Mutating a two-helix minibinder against RNA pyrophosphohydrolase

The starting design is a 65-residue minibinder that lays two helices across helix, strand and loop residues of its target, an RNA pyrophosphohydrolase from Alphaproteobacteria. All structures and outcomes here are computed, so every change in binding is a prediction and none is a measurement.

Target sequence: MIQSEQESLPYRQCAGIVLFNNSGMVLVGKRIDQISEAWQMPQGGIDANEEPLEAALRELEEEINTANVEILAESKNWYQYDLPKNLRGKLWKGKYRGQNQKWFAMKYLGEDNEIQPQSVKKPEFDDWKWVDIEDLPRVAIKFKQDIYRSISVEFYEISKSLREKINSV

Starting binder sequence: MKERERLREMFALFLSLFARFLQRFIRNGMRTEKGFKRLRRFLKAFFQQYKRFEKRMEEERQEER

Backbone model:
Amino acid sequence: MIQSEQESLPYRQCAGIVLFNNSGMVLVGKRIDQISEAWQMPQGGIDANEEPLEAALRELEEEINTANVEILAESKNWYQYDLPKNLRGKLWKGKYRGQNQKWFAMKYLGEDNEIQPQSVKKPEFDDWKWVDIEDLPRVAIKFKQDIYRSISVEFYEISKSLREKINSV
Amino acid sequence: MKERERLREMFALFLSLFARFLQRFIRNGMRTEKGFKRLRRFLKAFFQQYKRFEKRMEEERQEER
């Protein structure tokens, strides 16, 4: 794909979820179809006529089998990245140059044993864990590391606030 | 005082997001079963968020005494 053709492709419109537990840690999953050992936060495409928050809630339930959450924040801006050249045409039938993502911070209200990414209709993750928000760039696949760093900065104070509440008992 | 202000800001955010959904639903979603299913989901989420907001506001009021 030549440079000018890639610049004419649209961005895939996506919603993502920064899902916090009571300690302010963030949920990440390991994709089944990924060769690398990288981890990612739940995310997926926004359907036609679907609001970003609506899509976030739907994708969360589709990927981890629960949407028992409280909405804490919406990202101020959309986060955009281009796919690396070696992945263009391999992802999404070559239709998109990258993703344009709106992120939502949410607090998980259920028990950890209710998080069952392999109990859903079309599993996307085969493993999951809680990580410190500061570790998000480190655990992500390389081409997502900068965007995950920006997300971690934007929602850091939510993580800190949750940690401080649990320590004030 | 500071925590109650934070709780009001969080609920105001949620309310604004819910209002955007309702606006789109009125324009498009009322004409389909898929839209009606989406409305039910959002109404459940709204009711749950409101109940939690009210409970937290009362708890903060009592803790300030």

The binder's first helix sets Met10, Leu13, Phe14 and Leu17 against the target's strand residues Ile71 to Glu74, while its second rests Phe42 on the target's Leu53 and Glu54. Around these contacts, binder arginines pair with target glutamates. Each step mutates the reference, the best design so far, and is compared with it. Mutated residues always belong to the binder, and the residues they touch to the target.

Step 1 combines Gln49Tyr and Arg56Gly in the second helix. Gln49 lies against the target's Glu70, and Arg56 forms a salt bridge with that glutamate, close to Lys107. The variant scores below the reference and cannot be placed reliably on the target. Glycine removes a charge pair and tends to loosen helices, while tyrosine adds bulk, so either could be responsible.

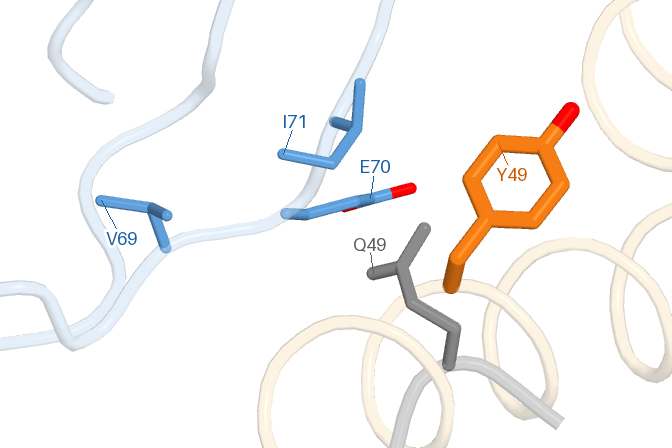
Gln49Tyr near Val69, Glu70 and Ile71, with the old side chain gray, the new one orange and target residues blue. Dashes in these pictures mark polar contacts in a single prediction; the text counts only contacts that most of the models share.

Step 2 makes Glu3Ser and Arg24Phe in the first helix. Glu3 pairs with the target's Lys165, and Arg24 touches Asn49 and pairs with Glu51. The predicted effect is negative, and the binder's position becomes uncertain. Giving up these complementary charges is a plausible cause, though the mutations cannot be judged separately.

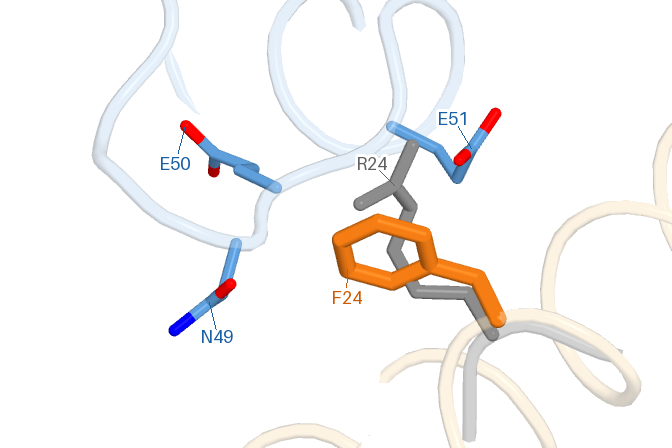
Arg24Phe beside the target's Asn49, Glu50 and Glu51.

Step 3 is Arg6Tyr, at a first-helix position with no consistent target contact. It scores about level with the reference and is not kept. The tyrosine only grazes the target's Leu72, probably burying too little surface to matter.

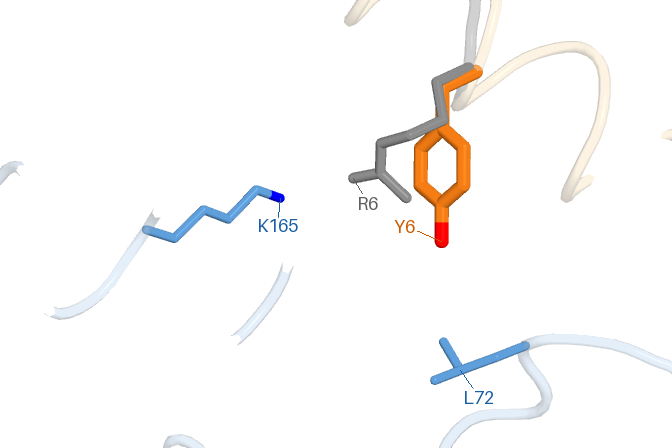
Arg6Tyr with the target's Leu72 and Lys165.

Step 4 joins Leu13Phe to Arg52Lys. Leu13 sits against the target's strand at Ala73, and Arg52 leans on Leu109 in a loop. The calculation disfavors the pair and finds no dependable binding arrangement. Lysine preserves the charge, so crowding by the larger phenylalanine is a reasonable but unproven suspicion.

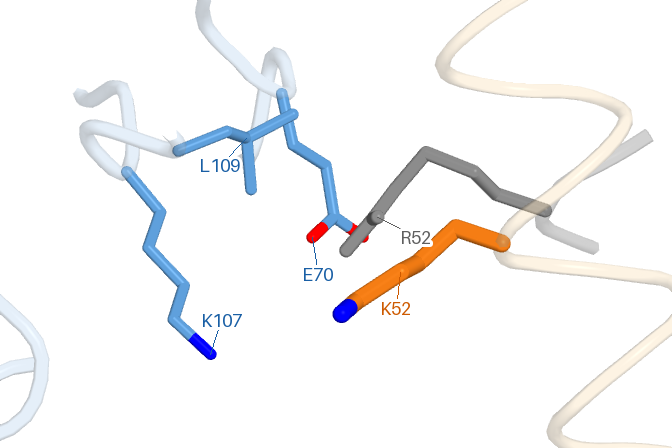
Arg52Lys among the target's Glu70, Lys107 and Leu109.

In step 5, Arg6Trp replaces a residue with no regular partner, and Leu13His again alters the contact with the target's Ala73. This design scores below the reference, without a trustworthy placement. A polar ring may fit poorly against the alanine's methyl group, although the bulky tryptophan could also contribute.

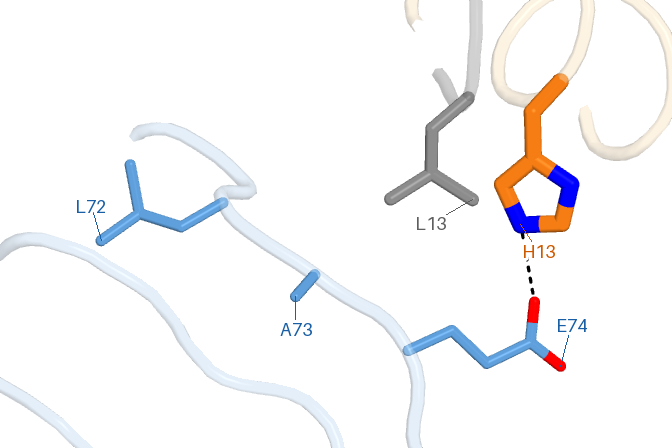
Leu13His facing the target's Leu72, Ala73 and Glu74.

Step 6 tests Arg52His alone, changing the side chain that rests on the target's Leu109. The predicted effect is neutral, and the reference stays. Histidine keeps that contact and hydrogen-bonds to Glu70, while the binder's Leu17 loses touch with the target's Phe104. Small gains and losses may be cancelling.

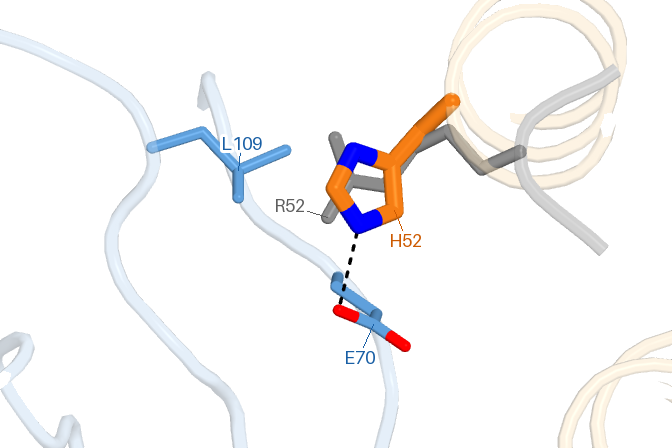
Arg52His with the target's Glu70 and Leu109.

Step 7 introduces Gln49Lys where glutamine meets the target's Glu70. The mutation is disfavored by the calculation. No reliable complex emerges, so contacts cannot explain the result, but it shows that placing a positive charge near a glutamate does not guarantee a gain.

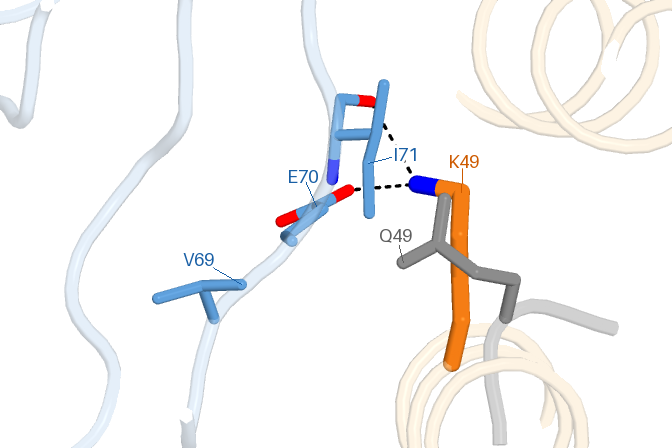
Gln49Lys alongside the target's Val69, Glu70 and Ile71.

Step 8 pairs Phe21Leu with Arg24Glu. Phe21 covers the target's helical Glu54, and Arg24 reaches Asn49 and Glu51. The pair scores below the reference and leaves the docking in doubt. The new glutamate would probably be repelled by the target's acidic loop, and leucine offers less surface than the ring it replaces.

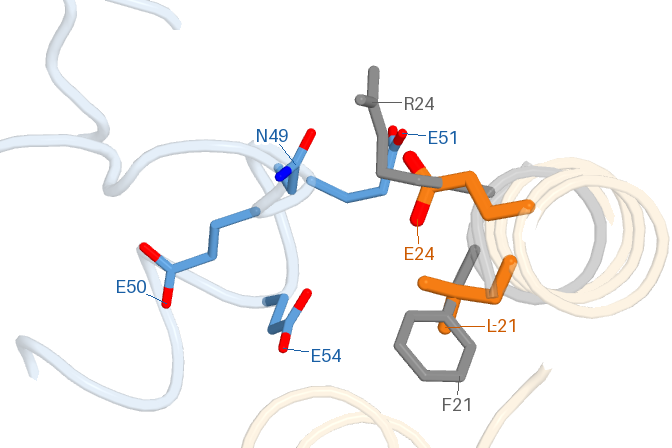
Arg24Glu and Phe21Leu, with the variant laid onto the earlier design's pose, near the target's Asn49, Glu50, Glu51 and Glu54.

Step 9 makes Met10Arg and Gln48Arg, one in each helix. Met10 touches the target's Leu72, whereas Gln48 has no lasting partner. The variant scores far above the reference and replaces it, carrying both mutations forward. Arg10 still lies on Leu72. Arg48 hydrogen-bonds to Asn68 and the backbone of Ala67, and rests against Leu109. Arginine's long chain and hydrogen-donating tip suit a loop with exposed carbonyls, which makes Arg48 the likelier contributor, although this step does not isolate it.

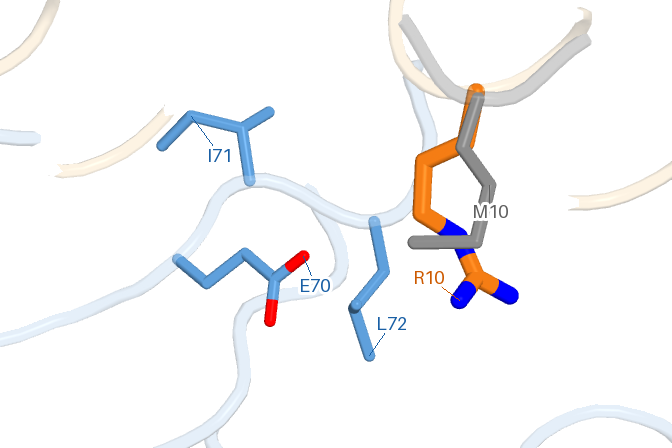
Met10Arg beside the target's Glu70, Ile71 and Leu72.

Step 10 is Phe14Met, at the first helix's contact with the target's Ile71. The predicted effect is positive, and this variant becomes the reference. Methionine maintains the contact, while the binder's Arg38 and Arg52 ease away from the target's Glu54 and Glu70. The contacts do not explain the gain; perhaps a flexible hydrophobic chain fits the strand more easily than a rigid ring.

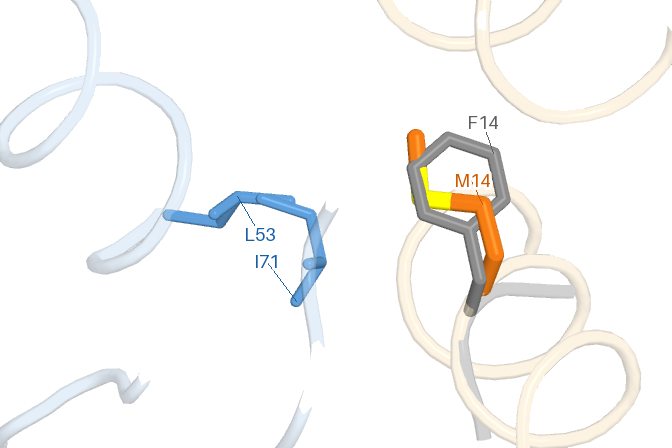
Phe14Met with the target's Leu53 and Ile71.

Step 11 combines Arg24Lys and Arg48Leu. In the current reference, Arg24 spans the target's Asn49 to Glu51, and Arg48 touches Leu109 and hydrogen-bonds to the backbone of Ala67 and Val69. The calculation strongly disfavors this variant. Lys24 preserves the salt bridge to Glu51, but Leu48 finds no stable contact, and the binder's Arg52 loses a salt bridge to the target's Glu70. Leucine's side chain cannot donate hydrogen bonds, so position 48 is the more probable source of the loss.

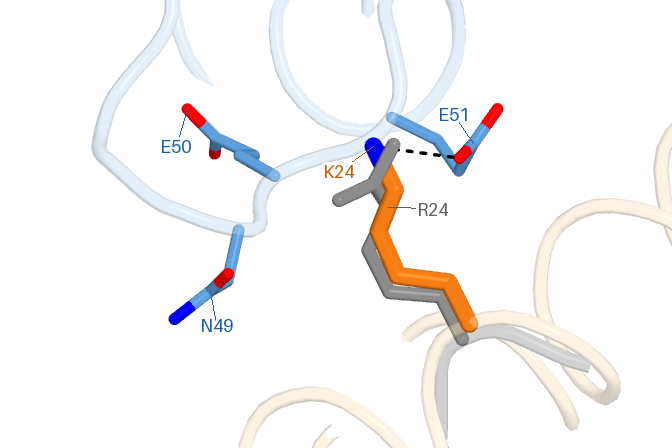
Arg24Lys at the target loop containing Asn49, Glu50 and Glu51.

Step 12 changes only the residue lying on the target's Ala73, with Leu13Gln. It scores far below the reference. Glutamine makes no consistent contact there. Leucine is likely preferred because a long polar side chain pays to shed water near this strand and finds no hydrogen bond in return.

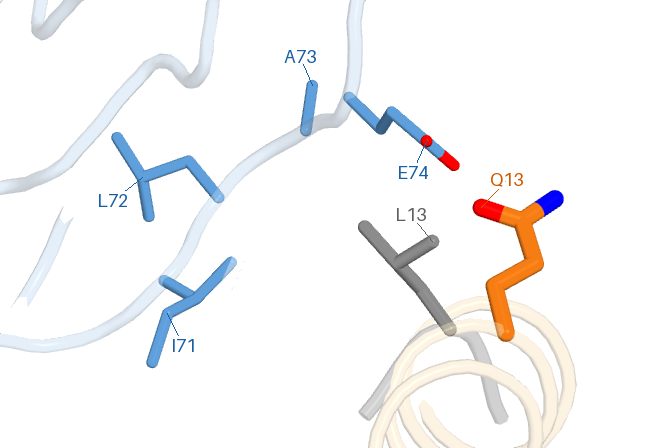
Leu13Gln opposite the target strand from Ile71 to Glu74.

Step 13 tries Arg6Glu with Arg24Lys. Arg6 now hydrogen-bonds to the target's Ser161, near the like charge of Lys165, and Arg24 lies along Asn49 to Glu51. The calculation shows no real preference, so the reference is retained. Glu6 has no regular partner, and Lys24 still pairs with Glu51. This tolerance of lysine strengthens the case that Arg48Leu causes the loss in step 11.

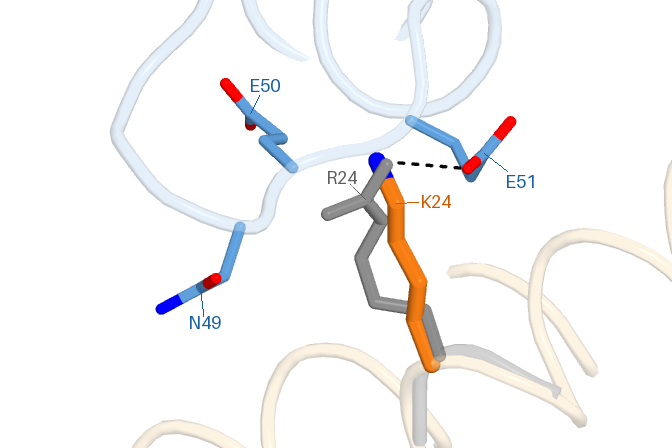
Arg24Lys with the target's Asn49, Glu50 and Glu51.

Step 14 makes Leu13Pro and Arg20Leu, replacing the contact with the target's Ala73 and a salt bridge to Glu74. The predicted effect is strongly negative, and no placement is convincing. Proline lacks the backbone hydrogen that a helix needs and may distort the first helix, though the missing charge could add to the cost.

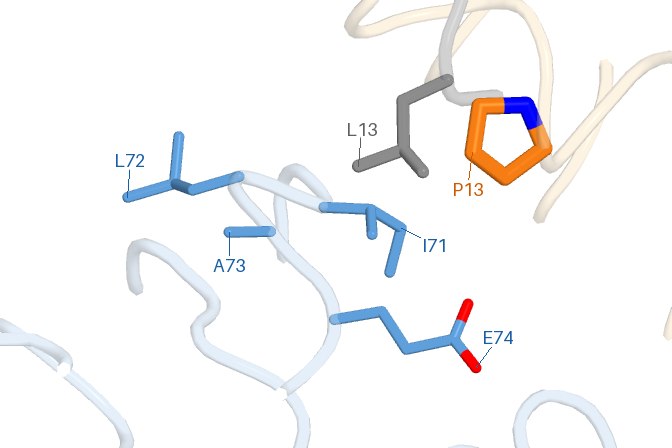
Leu13Pro near the target's Ile71, Leu72, Ala73 and Glu74.

Step 15 couples Glu3Pro with Arg48Tyr. Glu3 pairs with the target's Lys165, while Arg48 engages Leu109 and the backbone of Ala67 and Val69. The design scores far below the reference, and its position on the target is unresolved. Tyrosine probably cannot reproduce arginine's hydrogen bonds, but the proline also removes a salt bridge and may share the blame.

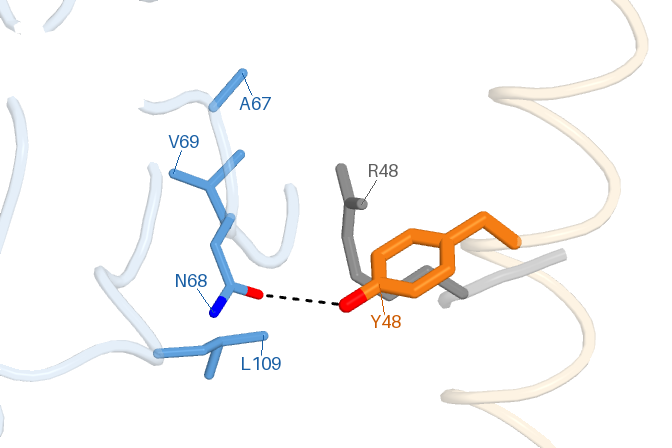
Arg48Tyr among the target's Ala67, Asn68, Val69 and Leu109.

Step 16 introduces Leu17Tyr and Arg41Phe. Leu17 touches the target's Leu53 and Phe104, and Arg41, in the second helix, has no persistent contact. The pair is favored by the calculation and becomes the reference. Tyr17 keeps leucine's partners, reaches Glu51 and Pro52, and hydrogen-bonds to Glu74. Phe41 settles against Leu57, Arg58 and Ala67. Meanwhile, the binder's Arg20 trades the target's Glu74 for Glu51, and the binder's Arg56 loses its salt bridge to Glu70. The added buried surface probably outweighs that loss, but neither ring can be credited alone.

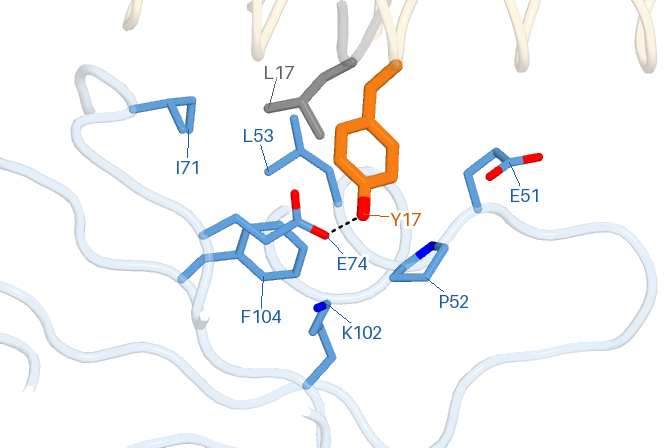
Leu17Tyr surrounded by target residues including Pro52, Leu53, Glu74 and Phe104.

Step 17 is Arg65Gln, at the binder's tail, where the arginine has no regular target contact. The predicted effect is negligible, and the mutation is dropped. Glutamine likewise stays clear of the interface.

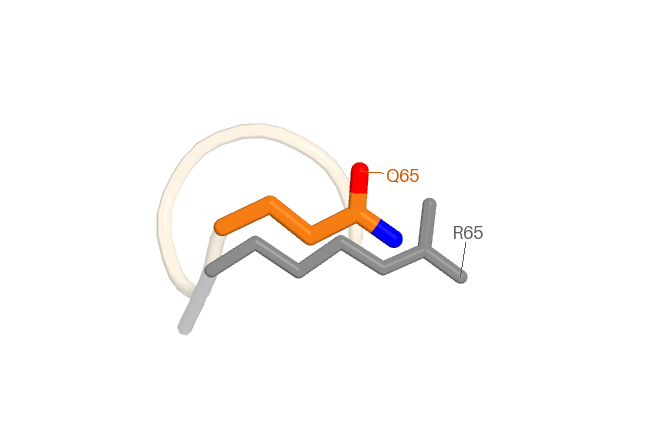
Arg65Gln, with no target residue close enough to be drawn.

Step 18 makes Arg20Ser and Lys37Arg. Arg20 pairs with the target's Glu51, and Lys37 has no stable partner. The variant scores roughly even with the reference, which stands. Ser20 hydrogen-bonds to Glu51, and Arg37 remains unengaged, so a neutral polar contact appears sufficient at position 20.

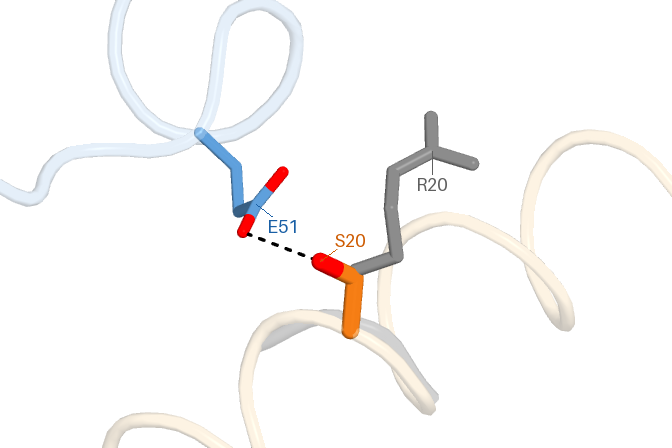
Arg20Ser next to the target's Glu51.

Step 19 combines Arg10Leu and Leu13Ala. Arg10 lies on the target's Leu72, and Leu13 on Ala73 and Glu74. The calculation favors neither design, and the reference is unchanged. Leu10 touches both Ile71 and Leu72, while Ala13 loses contact. Leu10 may compensate, or a small nonpolar residue at position 13 may simply be less disruptive than glutamine.

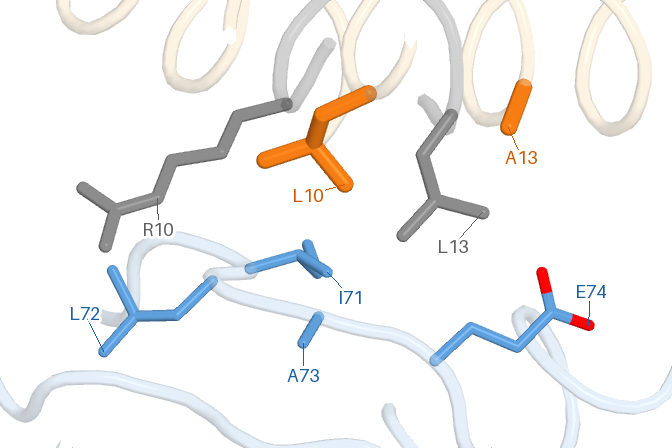
Arg10Leu and Leu13Ala along the target strand from Ile71 to Glu74.

The best design overall comes from step 16. It carries Met10Arg, Phe14Met, Leu17Tyr, Arg41Phe and Gln48Arg, scores far above the start, and has a confidently predicted interface.

Final binder sequence: MKERERLRERFALMLSYFARFLQRFIRNGMRTEKGFKRLRFFLKAFFRQYKRFEKRMEEERQEER

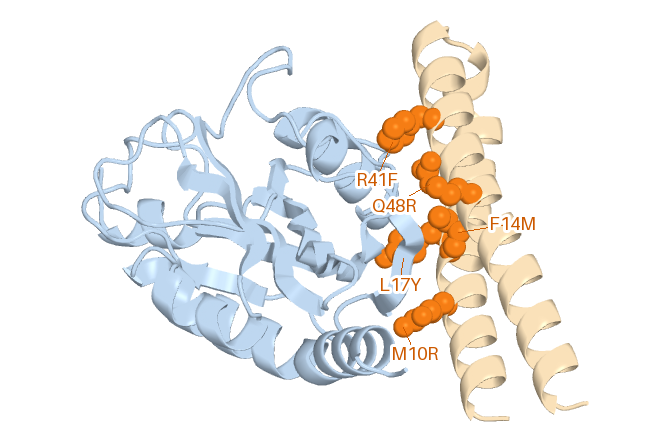
The final complex, with the target pale blue, the binder pale orange and side chains that differ from the start as orange spheres.

Against this target, the predictions favor a hydrophobic center with polar contacts around it. The binder's Tyr17, Phe41 and Phe42 cover the target's Leu53, Leu57 and Phe104, with the tyrosine also bonding to Glu74. Along the target strand, binder position 14 prefers methionine to phenylalanine, position 13 suits leucine, with alanine tolerated alongside Leu10, and position 10 appears not to need a charge.

At the edges, the predictions favor arginine at binder position 48 for the target backbone at Ala67 and Val69, glutamine at 49 beside Glu70 and Ile71, and a positive side chain at 24 facing Glu51. Binder positions 6, 20, 52 and 65 allow some variation. The calculations argue against glutamine at 13 and lysine at 49. From paired mutations, they also caution against rings or proline at 13, leucine or tyrosine at 48, and an acidic or aromatic residue at 24.